Designing an antibody against a Jonesia denitrificans protein

The target is the alkyl hydroperoxide reductase/thiol specific antioxidant/Mal allergen protein of Jonesia denitrificans.

Target sequence: MIGVGARPAQRVLRDTHGTPFAVGGVMPRPMCLVFLPFAFSPVCHREVGGLSDRFPAFSDAGVDLVFVTCDPLFSLKAWAEQNRFSGVFLSDFWPHGDLSRAFGVFDETDGFAHRGSFLLDGTGVVRWSTRVGRGESRDLDTHLDALDVVRPGSATFLP

Starting heavy (HC) and light (LC) variable domains, each numbered sequentially: VH: EVQLLESGGGLVQPGGSLRLSCAASGFDFNISRMGWVRQAPGKGLEWVSSIVGIGDITYYADSVKGRFTISRDNSKNTLYLQMNSLRAEDTAVYYCAKMRLLGRNAMILYWGQGTLVTVSS VL: DIQMTQSPSSLSASVGDRVTITCRASQYIRNYLNWYQQKPGKAPKLLIYSASSLQSGVPSRFSGSGSGTDFTLTISSLQPEDFATYYCQQGDESSYTFGQGTKVEIK

Modelled complex:
Amino acid sequence: MIGVGARPAQRVLRDTHGTPFAVGGVMPRPMCLVFLPFAFSPVCHREVGGLSDRFPAFSDAGVDLVFVTCDPLFSLKAWAEQNRFSGVFLSDFWPHGDLSRAFGVFDETDGFAHRGSFLLDGTGVVRWSTRVGRGESRDLDTHLDALDVVRPGSATFLP
Amino acid sequence: EVQLLESGGGLVQPGGSLRLSCAASGFDFNISRMGWVRQAPGKGLEWVSSIVGIGDITYYADSVKGRFTISRDNSKNTLYLQMNSLRAEDTAVYYCAKMRLLGRNAMILYWGQGTLVTVSS
Amino acid sequence: DIQMTQSPSSLSASVGDRVTITCRASQYIRNYLNWYQQKPGKAPKLLIYSASSLQSGVPSRFSGSGSGTDFTLTISSLQPEDFATYYCQQGDESSYTFGQGTKVEIK
Repeated sequence: MIGVGARPAQRVLRDTHGTPFAVGGVMPRPMCLVFLPFAFSPVCHREVGGLSDRFPAFSDAGVDLVFVTCDPLFSLKAWAEQNRFSGVFLSDFWPHGDLSRAFGVFDETDGFAHRGSFLLDGTGVVRWSTRVGRGESRDLDTHLDALDVVRPGSATFLP
Repeated sequence: EVQLLESGGGLVQPGGSLRLSCAASGFDFNISRMGWVRQAPGKGLEWVSSIVGIGDITYYADSVKGRFTISRDNSKNTLYLQMNSLRAEDTAVYYCAKMRLLGRNAMILYWGQGTLVTVSS
Repeated sequence: DIQMTQSPSSLSASVGDRVTITCRASQYIRNYLNWYQQKPGKAPKLLIYSASSLQSGVPSRFSGSGSGTDFTLTISSLQPEDFATYYCQQGDESSYTFGQGTKVEIK
């Protein structure tokens, strides 16, 4: 898993509406990037639901909330729409796990993304990250506290 | 399961000094904005000071500026308030505060139990 | 500093009553207004943030409204555990000023 201070090369993926979406490099806003193993799994559902319920906090901080799985795009779209989750959903299905691998969270054995979260500033630098083991849930309140690290005024003092 | 445990309060004479400590647990202290809020006996709440997670940016109420110093030790999950040149009007319960900013709105999400500082000759 | 003025300073009410407390800011603060409850001898507790958002674990009988300069905390049906002092606090500027408090007492 890449650490704080890393700056992955920009990748452009499609969101569930077919819109190109840039991850890394110079971006319009800071980004909270949340990798998940699978759509429809109970743990992923709880995590995404919890963060989606807190979406106003991300919007108010000017931070894009972005979820990534290695599922095919239409499977991810069906899951997000069925549950009316807030946030942007990106499929890392093809090239398989390319974004997940760039962040060091791709499971090369089983072909999915581990539960890692990364907070990128507007220049694409990782300012905060967290990861939990298989079967564990991330601490969602820590994601809210992390927003203070990349808020626009604070970001002017960091690389 | 958030816990904020203040210590270091007591009786002190005017012009004296005290150092308050707040032991924090149950959250990621290193990224959390922290602060101190005080309440004089029978009075309302007054914000005193706050500090960002890294610890390099600090804020003070005008009533304490130049006399009080907020600091933190992220390796020990501990917040401090050094109080110098104490006055009778500094007599209060001092609460350790875990803050959160949502957009630009600053709130106090969790409060400690408080520690009493009495400044009396 | 932004001054926060609460009204009333105190009130007496019975269990089951609807209670309304107001808070006025001396300048425009959007929805950057938070409400706290403090029981005697206890630390304050966050009830409402960003004018109208209910903090986790707070009963739904508590609600907040308003924006700009005028804000309201409402308790729809007062319960025995709600007798306390209530504070508003502006979160817009670094001074984070509190209102003077509203004490809600048993009639």

All structures and effects here come from comparing computed models of the complex, not from measurement.

What does HC Ile54Val, in CDR-H2, do to the starting design?

Result: The mutation is predicted to be tolerated, with binding about unchanged. Isoleucine has no stable target contact, while the shorter valine rests against the target's Thr156 and Phe157. These contacts bring no evident gain, so the starting design is kept.

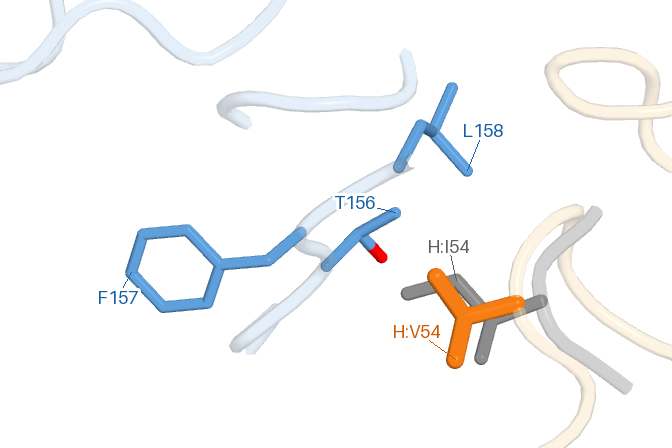
HC Ile54Val near target Thr156, Phe157 and Leu158, with the old side chain gray, the new one orange and target residues blue. Each close-up shows one of several predicted models, with close polar atoms joined by dashes; some don't hold up in repeat predictions, and the text doesn't count them.

What happens with HC Ile57Ala in CDR-H2 and HC Arg100Met in CDR-H3?

Result: Predicted binding is far weaker, and the antibody cannot be placed reliably. HC Ile57 lay against target Phe157. HC Arg100 formed salt bridges with target Asp141 and Asp145, hydrogen-bonded to the Asp141 backbone and touched Leu144. Alanine offers less hydrophobic surface and methionine has no charge, so either could be responsible.

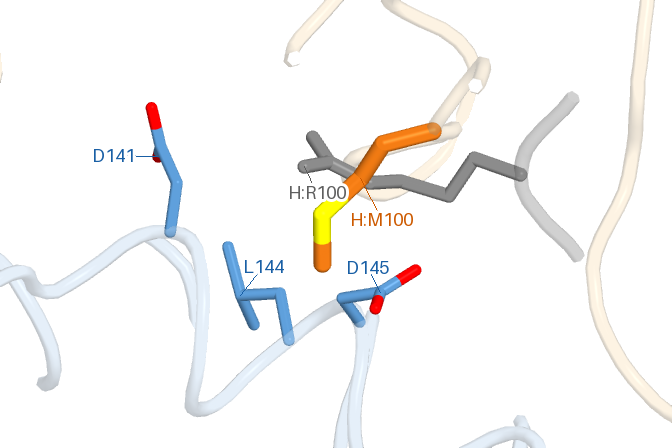
HC Arg100Met beside target Asp141, Leu144 and Asp145.

How does HC Arg33Tyr, in CDR-H1, fare together with HC Ile54Val?

Result: This variant is predicted to bind much worse, with no dependable binding orientation. HC Arg33 paired with target Asp148, despite lying near the positive Arg151. Since the valine was tolerated alone, losing this salt bridge is the likelier cause.

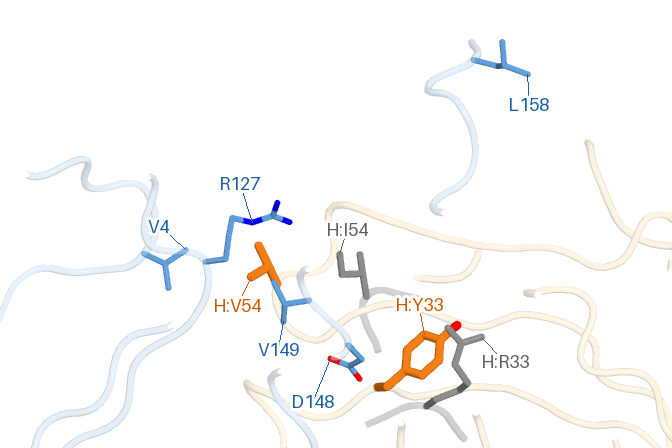
HC Arg33Tyr and Ile54Val with target Val4, Arg127, Asp148, Val149 and Leu158.

What about HC Ile31Ala, in CDR-H1, with HC Arg100Lys?

Result: The pair is predicted to be severely damaging, and the complex becomes uncertain. HC Ile31 nestled against target Trp128, Asp145, Ala146 and Val149, a largely hydrophobic patch that alanine probably cannot fill. Lysine keeps the charge but lacks arginine's broad hydrogen-bonding group.

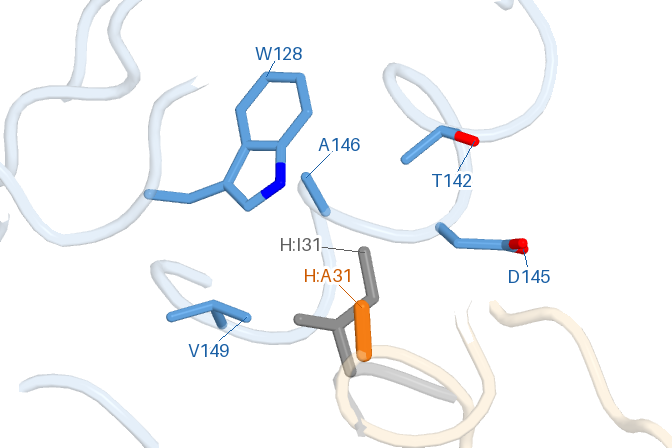
HC Ile31Ala, overlaid on the earlier design's pose, near target Trp128, Thr142, Asp145, Ala146 and Val149.

What is the effect of HC Leu102Phe, in CDR-H3?

Result: Predicted binding is stronger. Both side chains contact target Ala57, but the antibody shifts. The HC Arg104 backbone and LC Tyr32 now hydrogen-bond to target Asp60, and HC Arg100 settles against Asp141. The larger ring may seat the loop better on these helices. This becomes the best design so far.

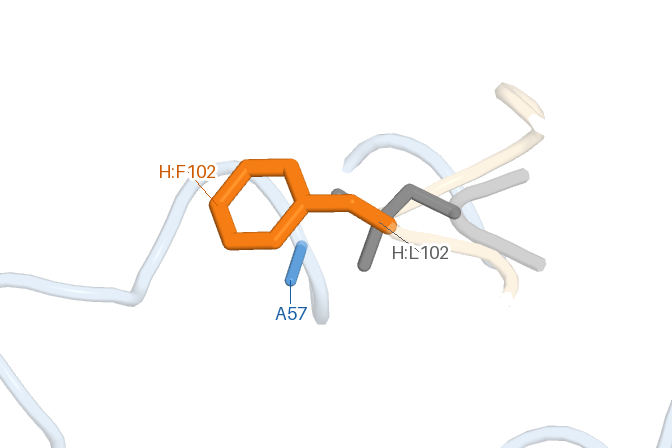
HC Leu102Phe next to target Ala57.

With that phenylalanine in place, what do HC Ile31Val and HC Arg100Lys do?

Result: The variant is predicted to bind worse. Valine keeps target Trp128, Ala146 and Val149 but loses Asp145. Lysine only grazes Asp145, giving up arginine's salt bridges, backbone hydrogen bond and Leu144 contact. HC Leu101 also leaves target Arg151. Charge alone seems insufficient at HC position 100, though valine may share the blame.

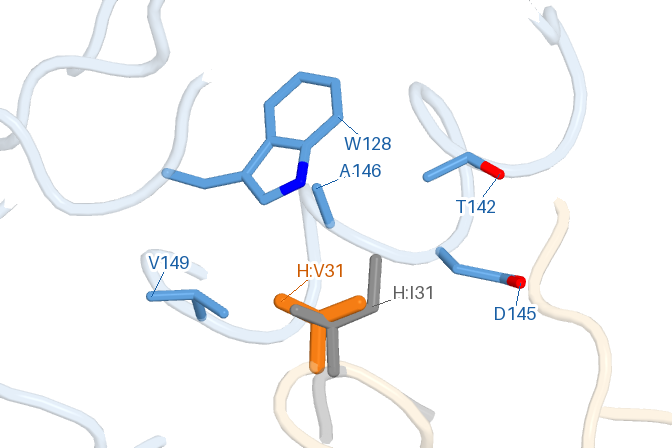
HC Ile31Val near target Trp128, Thr142, Asp145, Ala146 and Val149.

How do LC Ser53Tyr in CDR-L2 and LC Glu93Gly in CDR-L3 affect the design?

Result: Together they are predicted to be advantageous. Tyrosine brushes target Pro56, where serine had no lasting contact, and neither residue at LC position 93 engages the target. HC Arg104 gains a hydrogen bond to the target's Asp60 backbone. These small changes do not clearly explain the gain. Both mutations join the best design so far.

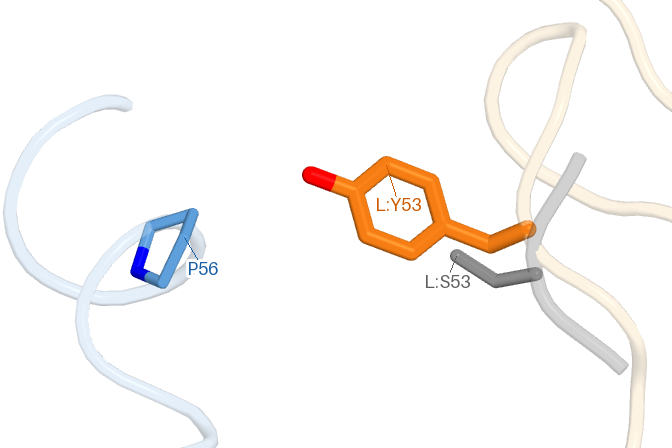
LC Ser53Tyr beside target Pro56.

What if HC Ile54Val is combined with the reversion HC Phe102Leu?

Result: Predicted binding is weaker. Phenylalanine lay against target Pro56 and Ala57, whereas leucine only skims Ala57 and Arg151. Valine loses the contact isoleucine now has with target Ala155. The antibody moves, gaining target Leu158 and Pro159 but breaking the HC Arg104 hydrogen bonds to Asp60. As valine was tolerated earlier, the missing ring probably matters more.

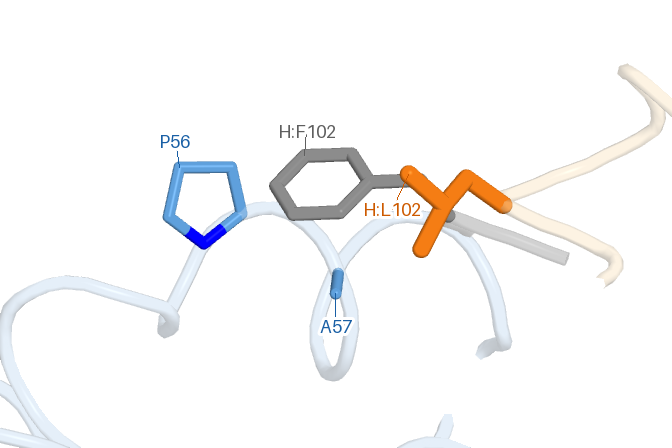
HC Phe102Leu near target Pro56 and Ala57.

What comes of HC Gly53Ser and HC Ile54Met, neighbors in CDR-H2?

Result: This design is predicted to bind worse than the best design so far. Serine hydrogen-bonds to target Asp148, which glycine did not engage, and methionine trades Ala155 for Thr156. Meanwhile, HC Arg100 loses its bond to the target's Asp141 backbone. New hydrogen bonds may not repay a disturbance elsewhere.

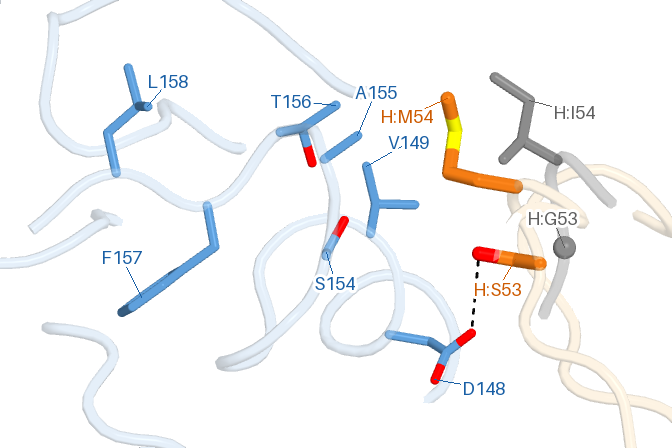
HC Gly53Ser and Ile54Met with target Asp148, Val149 and Ser154 through Leu158.

And HC Ile54Asn with HC Asp56Gly, in the same loop?

Result: These mutations are predicted to be damaging. Both original residues touched target Ala155. Asparagine meets Phe157 instead, glycine holds no contact, and HC Arg104 loses its bond to the target's Asp60 backbone. Glycine might loosen the loop, but the two effects cannot be separated.

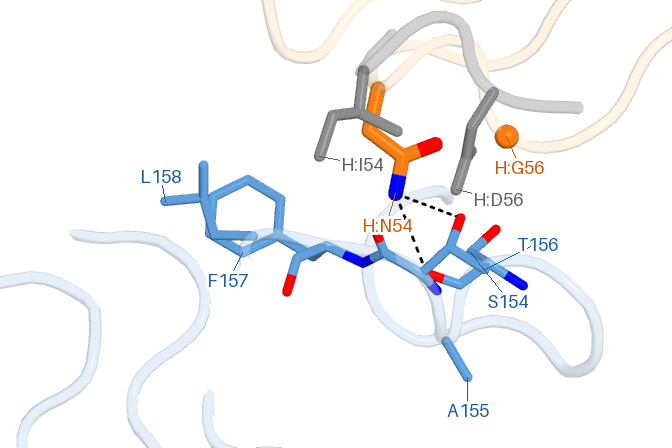
HC Ile54Asn and Asp56Gly beside target Ser154 through Leu158.

What happens when HC Ile54Asn is paired with HC Leu101Arg, in CDR-H3?

Result: Predicted binding is far stronger. Leucine sat against target Asp148 and Arg151. Arginine instead lies along Leu158 and hydrogen-bonds to the backbone of Pro159, the last residue of the target sequence. In the shifted complex, HC Arg33 bonds to the Leu158 backbone and joins HC Trp47 against Pro159, while HC Arg104 releases Asp60. HC Asn54 has no persistent contact, so arginine's hold on the target's tail is the plausible source of the gain, though it is not tested alone. Both mutations are carried forward.

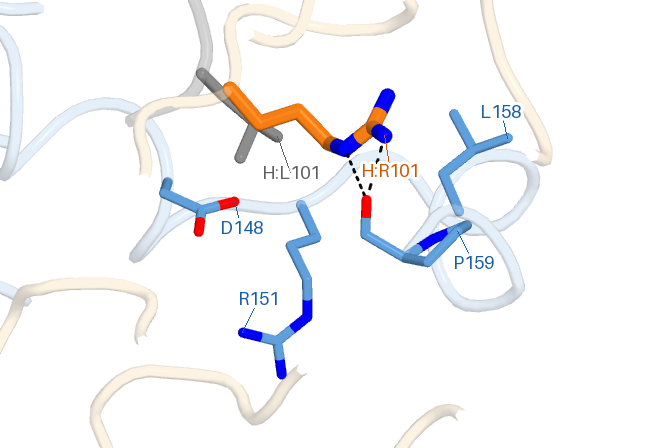
HC Leu101Arg with target Asp148, Arg151, Leu158 and Pro159.

How does the design respond to HC Ser50Glu and HC Tyr59Phe, around CDR-H2?

Result: It is predicted to bind much worse. Serine touched target Pro159. Tyrosine hydrogen-bonded to the Thr156 and Leu158 backbones and lay against Phe157 through Pro159. Neither replacement holds the target, and HC Arg33 and Trp47 lose the tail as the antibody shifts. Phenylalanine lacks the bonding hydroxyl, and glutamate may crowd or repel the target's terminus.

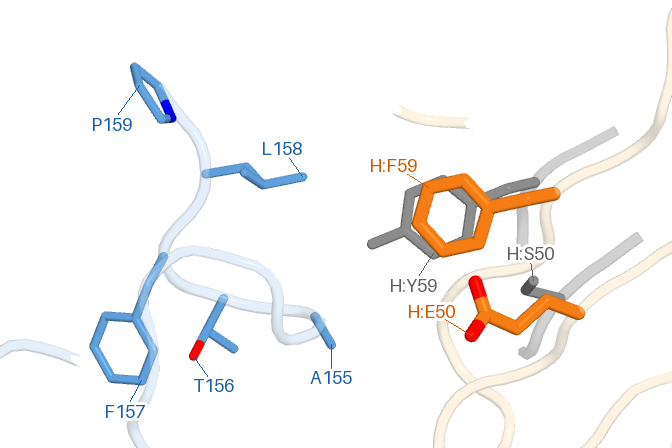
HC Ser50Glu and Tyr59Phe near target Ala155 through Pro159.

What do HC Ser32Asp, in CDR-H1, and HC Arg101Pro do?

Result: They are predicted to be highly damaging, leaving no trustworthy model of the complex. Serine lightly touched target Asp145, which would be expected to repel an aspartate. Proline cannot reproduce arginine's reach to target Leu158 and Pro159, and may distort CDR-H3.

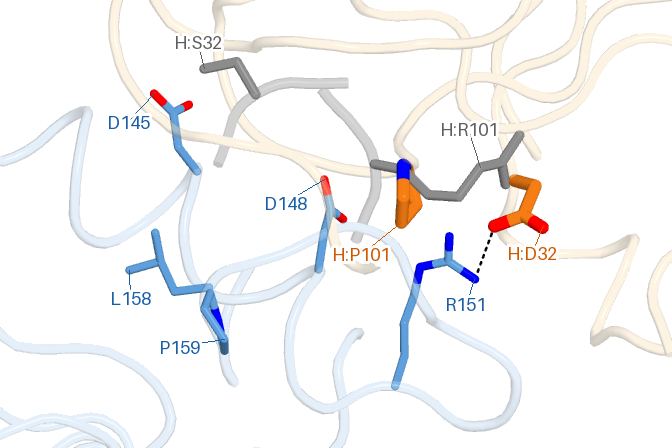
HC Ser32Asp and Arg101Pro with target Asp145, Asp148, Arg151, Leu158 and Pro159.

What about the conservative pair HC Arg33Lys and HC Tyr59Phe?

Result: Predicted binding is much weaker, and the antibody's placement is unresolved. HC Arg33 linked target Asp148 to Leu158 and Pro159, which lysine may be unable to do. Removing the tyrosine hydroxyl again takes away a hydrogen-bond partner for the tail. Either loss could explain the result.

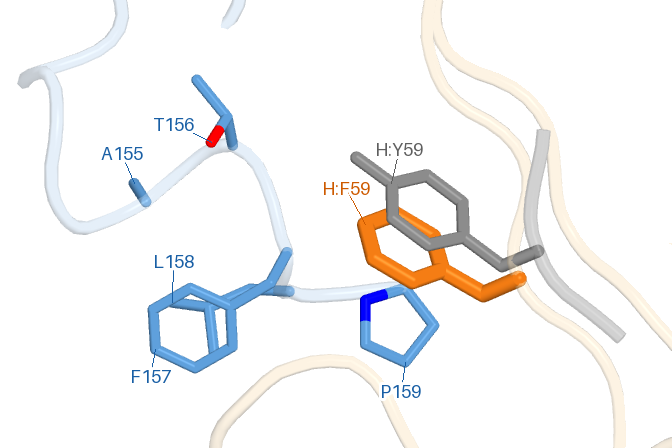
HC Tyr59Phe, overlaid on the earlier design's pose, near target Ala155 through Pro159.

How do HC Ser50Trp and HC Tyr59Asn fare?

Result: The variant is predicted to bind worse. Neither new residue keeps its predecessor's contacts with the target's tail, perhaps because tryptophan is too bulky and asparagine too short. The antibody shifts, and HC Arg33 and Trp47 lose Pro159. HC Arg101 finds a salt bridge with target Asp148, which apparently does not compensate.

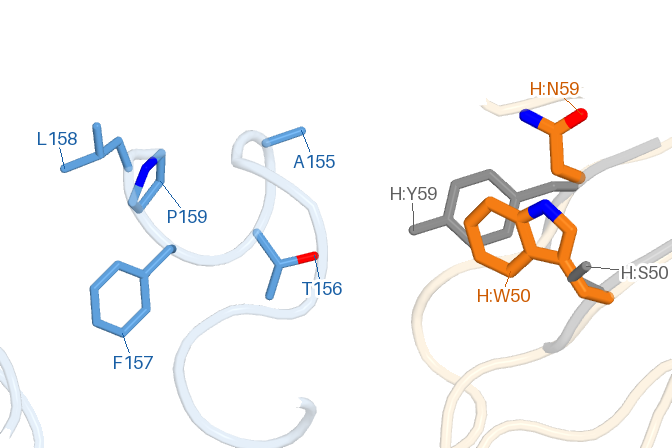
HC Ser50Trp and Tyr59Asn near target Ala155 through Pro159.

The best design overall carries HC Ile54Asn, Leu101Arg and Leu102Phe, with LC Ser53Tyr and Glu93Gly. Its interface is modelled with confidence, and it is predicted to bind far better than the starting design.

Final sequences: VH: EVQLLESGGGLVQPGGSLRLSCAASGFDFNISRMGWVRQAPGKGLEWVSSIVGNGDITYYADSVKGRFTISRDNSKNTLYLQMNSLRAEDTAVYYCAKMRRFGRNAMILYWGQGTLVTVSS VL: DIQMTQSPSSLSASVGDRVTITCRASQYIRNYLNWYQQKPGKAPKLLIYSASYLQSGVPSRFSGSGSGTDFTLTISSLQPEDFATYYCQQGDGSSYTFGQGTKVEIK

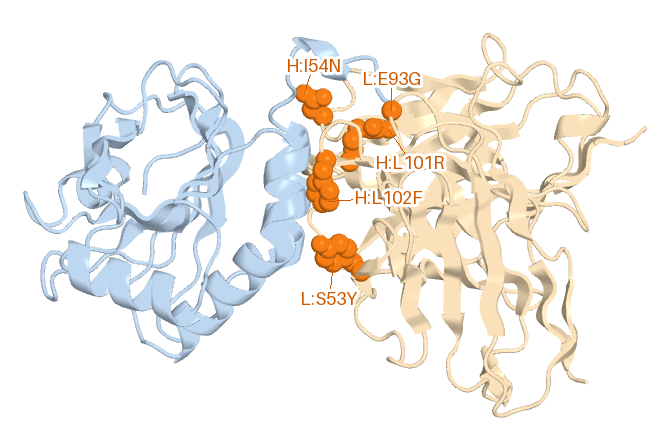
The final complex, with the target pale blue, the antibody pale orange and side chains that differ from the start as orange spheres.

The predictions favor positive side chains facing the target's acidic helix: HC Arg100 at Asp141 and Asp145, HC Lys98 at Asp145 and HC Arg33 at Asp148. They favor hydrophobic bulk alongside, with HC Ile31 against target Trp128, Ala146 and Val149, and HC Phe102 among Ala57, Ala61, Leu144 and Leu147. At the edge, HC Asn105 and LC Tyr32 hydrogen-bond to target Asp60, and LC Tyr49 to Arg54.

The models also favor holding the target's tail, Thr156 through Pro159. HC Arg33, Tyr59, Arg101 and LC Tyr96 hydrogen-bond to its backbone, while HC Trp47 and the small HC Ser50 sit against Pro159. Because most mutations come in pairs, the cautions are inferences: avoid replacing the interface arginines, even with lysine, shrinking HC Ile31 or Phe102, removing the HC Tyr59 hydroxyl, enlarging HC Ser50, or placing negative charge near target Asp145.